# Substitutions in a minibinder against a YbaK domain protein

The target is a YbaK/aminoacyl-tRNA synthetase-associated domain-containing protein from Actinomycetota.

Target sequence: MATEDLTRALDEAGAAYELLTHAHTESALAEAQALGLSADDVAKTLIVKIAEGYLRAVVLASCRLDERKVRDVTGGSKKDIHLAAEDDLRRDYPDFELGAVPPVGGSRRDAVIVDSRVNARESVVLEAGSHDQSVRIATADLVRAAGAEVADICRED

Starting binder sequence: SEEEILEEFINQMLEILEGYKEKYGLDLDKAREFIHEEIKKRGVKTPAKVAELAWEFAMKNYPQVPDLDTILFKVFKFLDDFIEYLKKKYGN

Modelled complex:
């Protein structure tokens, strides 16, 4: 099952988490609403297509990814950075429902960047591979479990 | 003039969104109306603030659209390009 791929990765890393079940949602904002949480309490994982594959960018649901900042962190060219298209996600992330790819787990080993605003929180709720399940996790455990780099990758406005 | 620049930005931004209109049932006429109303109310003078209005409208009206982050990423990438276009057209 999609959520098991995430929880297996977290279990292997020795990370504690709380599994949350909610009504069907297809976005992190809808997830926050379903759980009665602020968009600042929920993280979303955006799959960024880069020259050498994919990057998982973890940002708050209230934030917007900044292409230039991601490019600066990854060393990529101006023209190489795009969010993965639906066909890319269906082909390369078949373990997870569209729009619910988690920061870690599944069949791929992607580089992970956690935005500094996520890292500044003690804990965060994130999508768990399916449209009706989420995970609450300490951000220190998330960063460790994902082997993530922490960087500022969001637009300030 | 500032108004002409903002209208140029709005038109080009909404052209980008036209490709998603049918797929997700986006009401781009209502989006344009909201943006124009809020420009008047708040005294918006920059394309960056117009893009923020588009974001507000989308988050309020389409929170369930799964491609919303991709759509918004394209809008803000276009904003950066539009600012460069203005610098070339009108100088710094």
């Amino acid at each position: 099952m999609a959520t098991e791929d995430l929880t297996r990765a977290l279990d292997e890393a020795g990370a504690a988490y709380e599994l949350l079940t909610h009504a069907h949602t297809e976005s992190a904002l809808a997830e926050a609403q379903a759980l009665g949480l602020s968009a600042d309490d929920v993280a979303k994982t955006l799959i960024v297509k880069i020259a050498e594959g994919y990057l998982r960018a973890v940002v708050l649901a209230s934030c917007r990814l900044d292409e230039r900042k991601v490019r600066d962190v990854t060393g990529g060219s101006k023209k190489d950075i795009h969010l993965a298209a639906e066909d890319d996600l269906r082909r390369d992330y078949p373990d997870f429902e569209l729009g619910a790819v988690p920061p870690v787990g599944g069949s791929r080993r992607d580089a992970v960047i956690v935005d500094s605003r996520v890292n500044a929180r003690e804990s965060v709720v994130l999508e768990a591979g399916s449209h009706d399940q989420s995970v609450r996790i300490a951000t220190a455990d998330l960063v460790r479990a994902a082997g993530a780099e922490v960087a500022d990758i969001c637009r300030e406005d | 003039s500032e108004e002409e620049i903002l209208e140029e930005f709005i038109n080009q931004m909404l052209e980008i969104l036209e490709g998603y209109k049918e797929k997700y049932g986006l009401d781009l006429d209502k989006a344009r109306e909201f943006i124009h109303e809020e420009i008047k109310k708040r005294g918006v003078k920059t394309p960056a603030k117009v893009a923020e209005l588009a974001w507000e409208f989308a988050m309020k009206n389409y929170p369930q659209v799964p491609d919303l982050d991709t759509i918004l990423f394209k809008v803000f990438k276009f904003l950066d390009d539009f600012i460069e276009y203005l610098k070339k057209k009108y100088g710094n």

All structures and substitution effects described here are computational predictions, not measurements.

## 1. E52->Q

E52->Q, in binder helix 3, ranks far worse than the starting design, which remains the template, the best design so far. E52 lies against target D157, so removing its charge might be expected to relieve repulsion. Yet the variant cannot be placed reliably on the target, a result the original contacts do not explain.

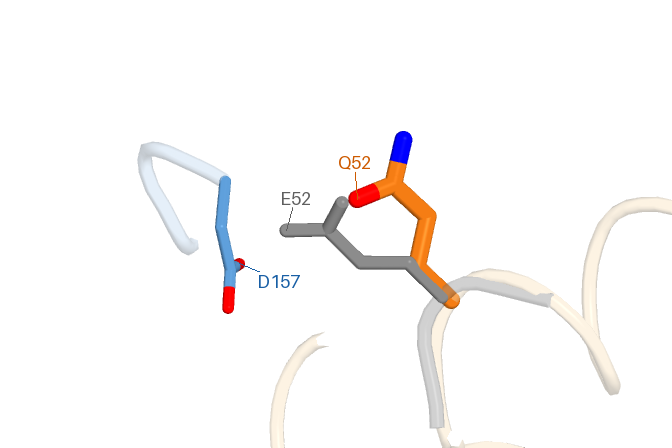
E52->Q near target D157, overlaid on the template's pose, with the old side chain gray, the new one orange and the target residue blue. These views use one predicted model apiece and draw its polar contacts as dashes; the text follows the consensus of the predictions, so the two can differ.

## 2. T70->D

T70->D, in binder helix 4, is predicted to weaken binding greatly. T70 only grazes target L83, and the aspartate variant has no dependable binding geometry. A charge beside this hydrophobic residue may be costly.

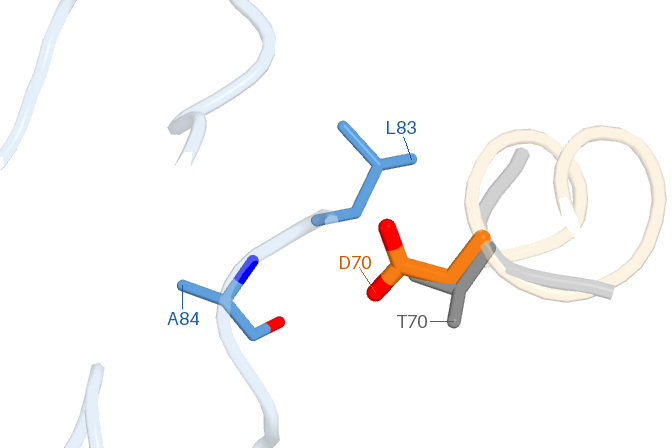
T70->D overlaid on the template's pose, with target L83 and A84.

## 3. F76->D

F76->D, in helix 4, ranks better and is carried forward. The phenylalanine rested against target R64 and R155, whereas aspartate forms salt bridges with both and stays packed against R155. These arginines appear better served by a complementary charge than by an aromatic ring.

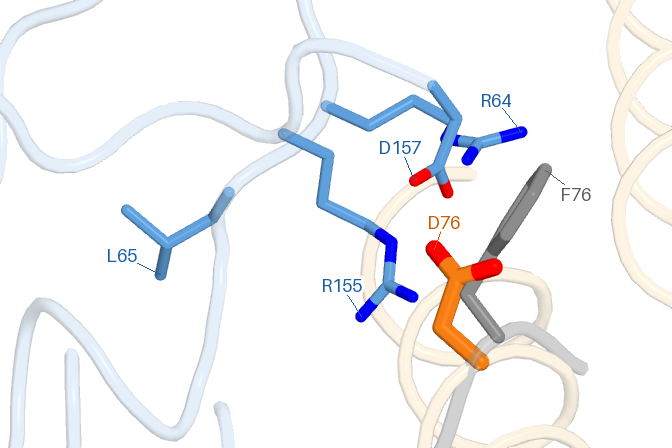
F76->D with target R64, L65, R155 and D157.

## 4. E52->N/F73->W

The predicted effect of E52->N/F73->W is strongly positive, and this variant becomes the template. In helix 3, N52 exchanges contact with target D157 for a hydrogen bond to R64. In helix 4, W73 keeps the phenylalanine's contacts with target L65, E67 and L83 and extends to I81 and H82.

Elsewhere, binder W55 and M59 engage target S62 and binder L72 meets R64, while the losses include the salt bridge from binder K23 to target E86. Because the substitutions arrive together, neither can be credited alone.

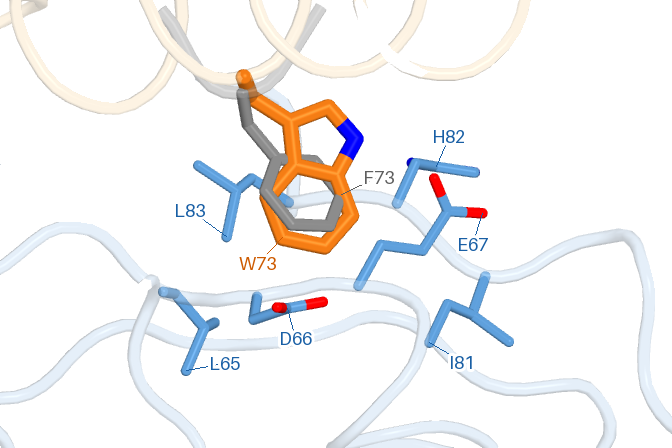
F73->W with target L65, D66, E67, I81, H82 and L83.

## 5. T70->F

With T70->F in helix 4, the design ranks far worse. The ring covers target L83, A84 and A85, where threonine merely brushed L83. Other contacts also appear, but binder W55 loses its hydrogen bond to the target S62 backbone, and binder L72 leaves R64. The added bulk may shift this template away from more useful interactions.

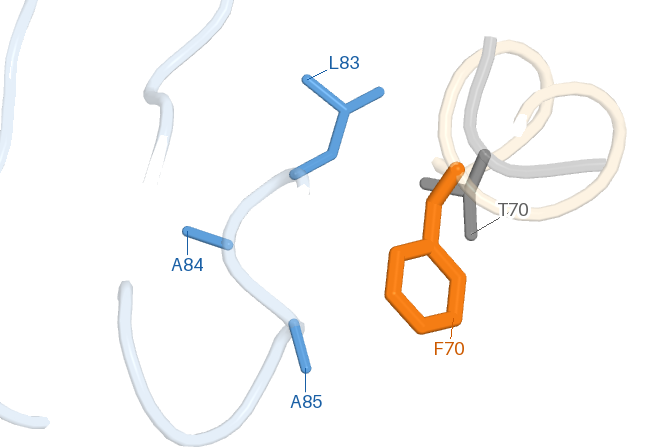
T70->F with target L83, A84 and A85.

## 6. A51->V/T70->S

A51->V/T70->S has a strongly negative predicted effect. In the template, A51 in helix 3 makes only marginal contact with target R64, as T70 does with L83. The variant's placement is too uncertain to show whether the branched valine, the smaller serine or both are responsible.

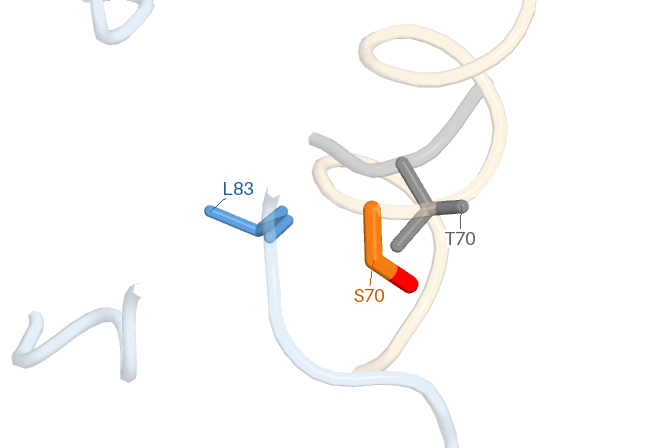
T70->S beside target L83.

## 7. P63->S

P63->S, in the loop between binder helices 3 and 4, ranks worse. Serine preserves the backbone hydrogen bond to target S27 and the contact with L29, and it hydrogen-bonds to Q33, against which proline had packed. These contacts offer no clear reason for the decline.

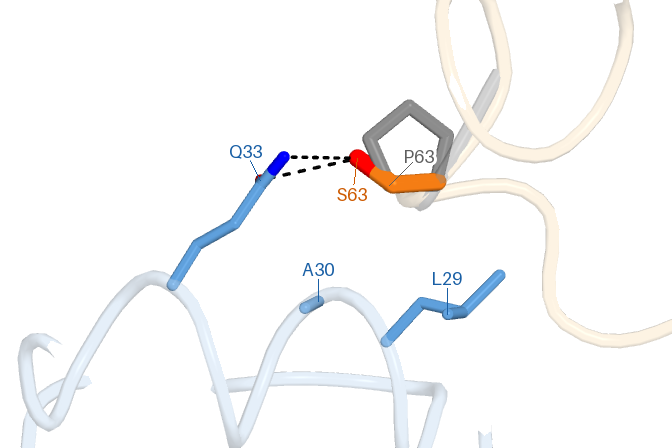
P63->S with target L29, A30 and Q33.

## 8. L72->F

L72->F, in helix 4, is predicted to strengthen binding and joins the template. Both side chains lie against target R64, but the flat ring may offer the arginine a better surface. Farther along the helix, binder D80 gains packing and a salt bridge with target R68, which could also contribute.

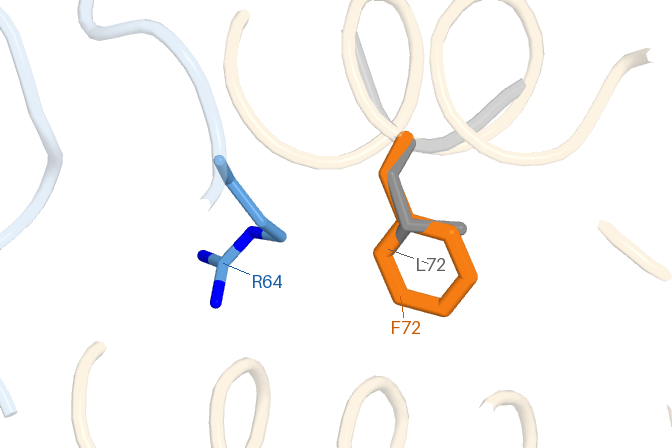
L72->F beside target R64.

## 9. T70->F

On the template containing F72, T70->F leaves the ranking essentially unchanged and is not kept. The ring now only skims target L83 and A84, little more than threonine did, and the rearrangement of variant 5 does not recur. The cost of a substitution can evidently depend on the surrounding sequence.

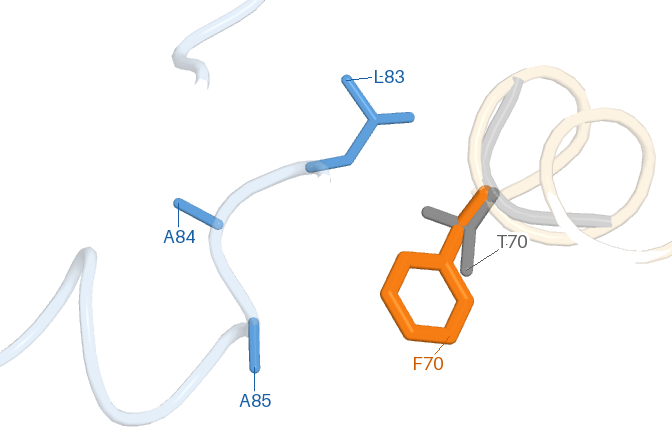
T70->F with target L83, A84 and A85.

## 10. D69->L

D69->L, in helix 4, ranks far below the template. Leucine still sits against target K44 and L46 and also reaches R64, but it cannot form the aspartate's salt bridge with K44. Binder W55 also loses contact with target C63. Extra hydrophobic contact seems a poor replacement for the charge pair.

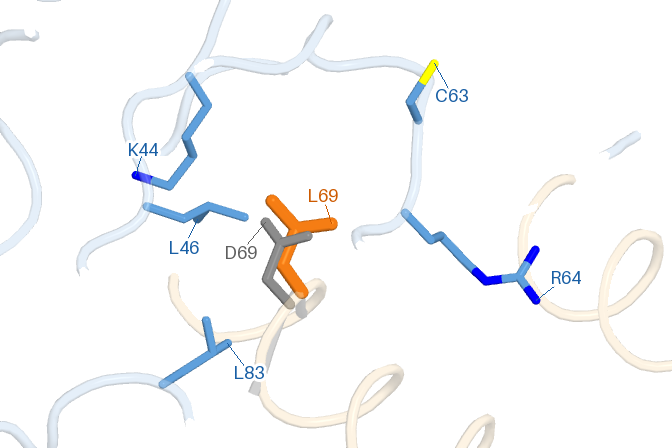
D69->L with target K44, L46, C63, R64 and L83.

## 11. P63->A

The predicted effect of the loop substitution P63->A is roughly neutral, and the template keeps proline. Alanine gives up target Q33 but retains the backbone hydrogen bond to S27 and the contact with L29. The proline ring thus appears dispensable, so its loss alone is unlikely to explain the result with serine.

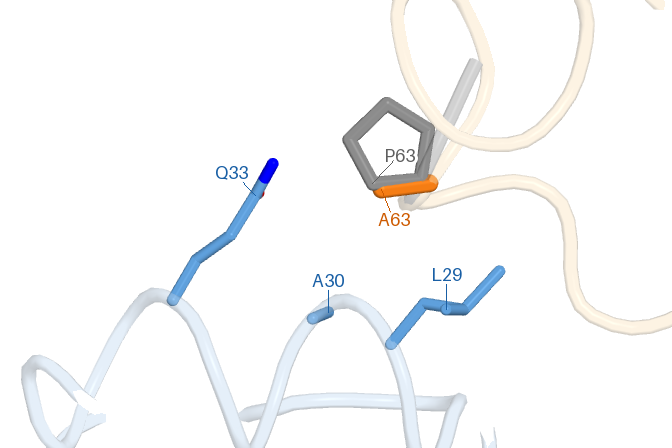
P63->A with target L29, A30 and Q33.

## 12. W73->V

W73->V, in helix 4, ranks about level with the template and is not adopted. Valine holds on to target E67 and L83 but no longer reaches L65, I81 or H82, and binder K77 loses its salt bridge with E67. A small hydrophobic residue apparently suffices here, which cautions against attributing the gain in variant 4 to tryptophan.

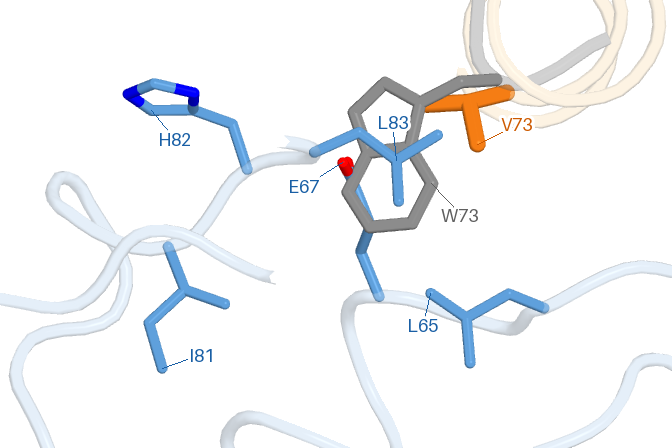
W73->V with target L65, E67, I81, H82 and L83.

## 13. A51->Q

A51->Q, in helix 3, is predicted to weaken binding. Like alanine, glutamine scarcely meets target R64, so its length adds no direct interaction of note. Binder N52 gains contact with target D157 and binder D80 stops packing against R68, but these shifts do not establish a cause.

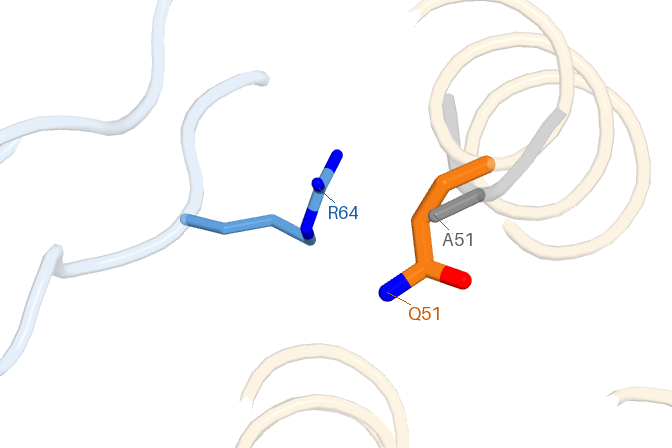
A51->Q beside target R64.

## 14. D69->A

For D69->A, the predicted effect is negative. Alanine keeps this part of helix 4 in contact with target L46 but loses both the packing and the salt bridge with K44. Since no bulk is added, the result points to the value of the lysine interaction itself.

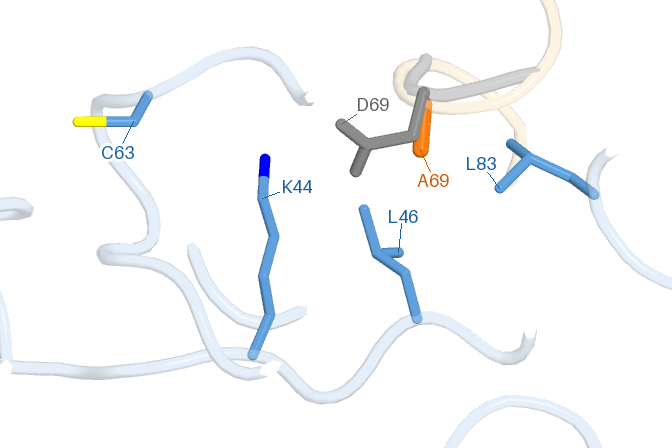
D69->A with target K44, L46, C63 and L83.

## 15. D69->I

D69->I is predicted to weaken binding substantially. Isoleucine contacts target K44 and L46 without the salt bridge, and binder W73 parts from target I81. Both leucine and isoleucine cost more than alanine, perhaps because they crowd the lysine with nonpolar atoms as well as removing its partner charge.

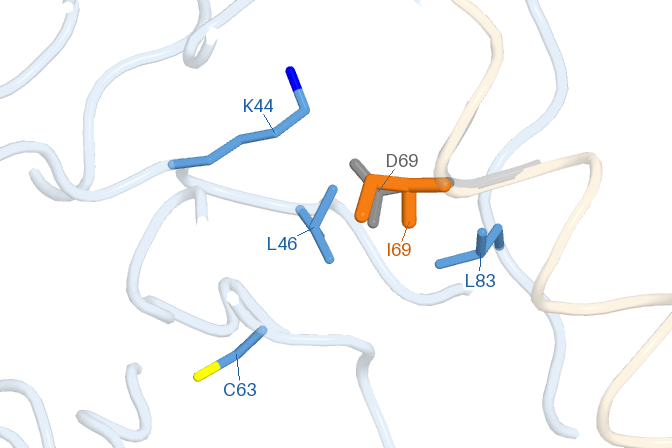
D69->I with target K44, L46, C63 and L83.

## 16. D76->S

D76->S, in helix 4, ranks worse. Serine hydrogen-bonds to target R64 and still touches R155, but the salt bridges to both are gone, as is the hydrogen bond from binder N52 to the target E156 backbone. Together with variant 3, this suggests that the site favors negative charge over polarity alone.

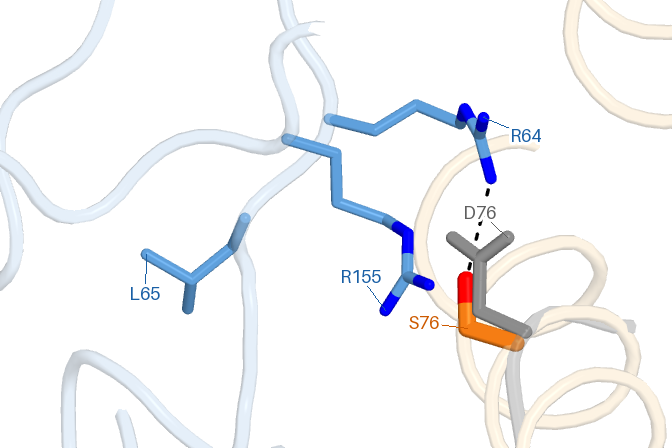
D76->S with target R64, L65 and R155.

## 17. A51->Y

A51->Y, in helix 3, has a large negative predicted effect. Tyrosine lies against target R64 and R155, where alanine hardly reached R64. However, binder F72 loses its contact with R64, and binder D76 loses its salbridge to that arginine and sits near the like charge of target D66. The ring appears to displace better partners.

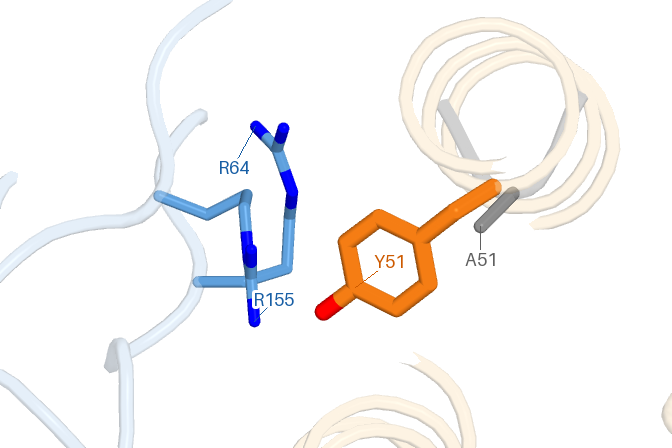
A51->Y with target R64 and R155.

## 18. N52->Y/F72->W

N52->Y/F72->W ranks far worse, leaving the template as it is. N52 in helix 3 hydrogen-bonds to target R64 and the E156 backbone, while F72 in helix 4 rests on R64. Enlarging both may overcrowd the arginine, but no reliable complex is predicted, and the two effects cannot be separated.

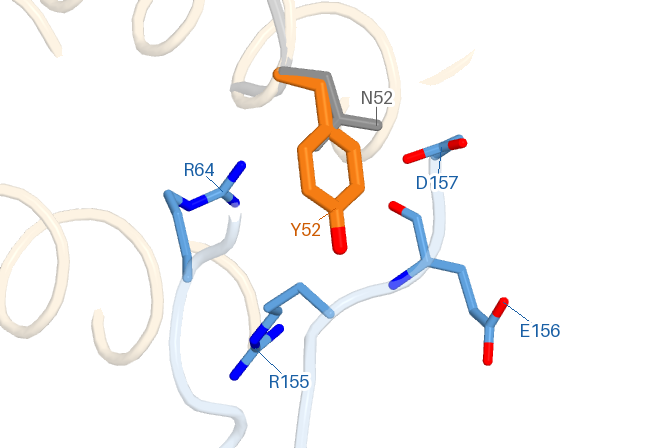
N52->Y overlaid on the template's pose, with target R64, R155, E156 and D157.

## The final design and what the predictions favor

The best design overall is variant 8, which carries E52->N/L72->F/F73->W/F76->D. It ranks far better than the start, and its interface is predicted with confidence.

Final binder sequence: SEEEILEEFINQMLEILEGYKEKYGLDLDKAREFIHEEIKKRGVKTPAKVANLAWEFAMKNYPQVPDLDTIFWKVDKFLDDFIEYLKKKYGN

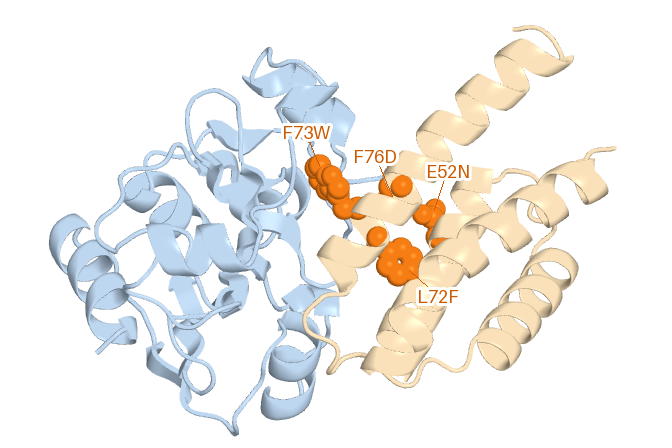
The final complex, with the target pale blue, the binder pale orange and the side chains that differ from the start as orange spheres.

The predictions favor acidic side chains along binder helix 4, facing the target's basic residues. D69 pairs with target K44 and D76 with R64 and R155, and every uncharged alternative examined at either position ranks worse. Binder D80 adds salt bridges to target R68 and R155, and binder K77 to E67, although neither position is varied.

Target R64 appears to be the center of the interface. Around it, the favored binder has a compact hydrogen-bonding residue, N52, and the aromatic W55 and F72, though asparagine is supported only as part of a double substitution. Binder position 73 accepts either tryptophan or valine against target E67 and L83. In the loop, proline or alanine at 63 serves better than serine beside target L29.

The predictions argue against enlarging binder A51, placing hydrophobic residues at 69 or adding bulk at 52 and 72 together. Glutamine at 52 and aspartate at 70 both fare poorly on the starting design, and threonine is the safest choice at 70. Added contact is not favored when it comes at the expense of the existing interactions with target K44 and R64.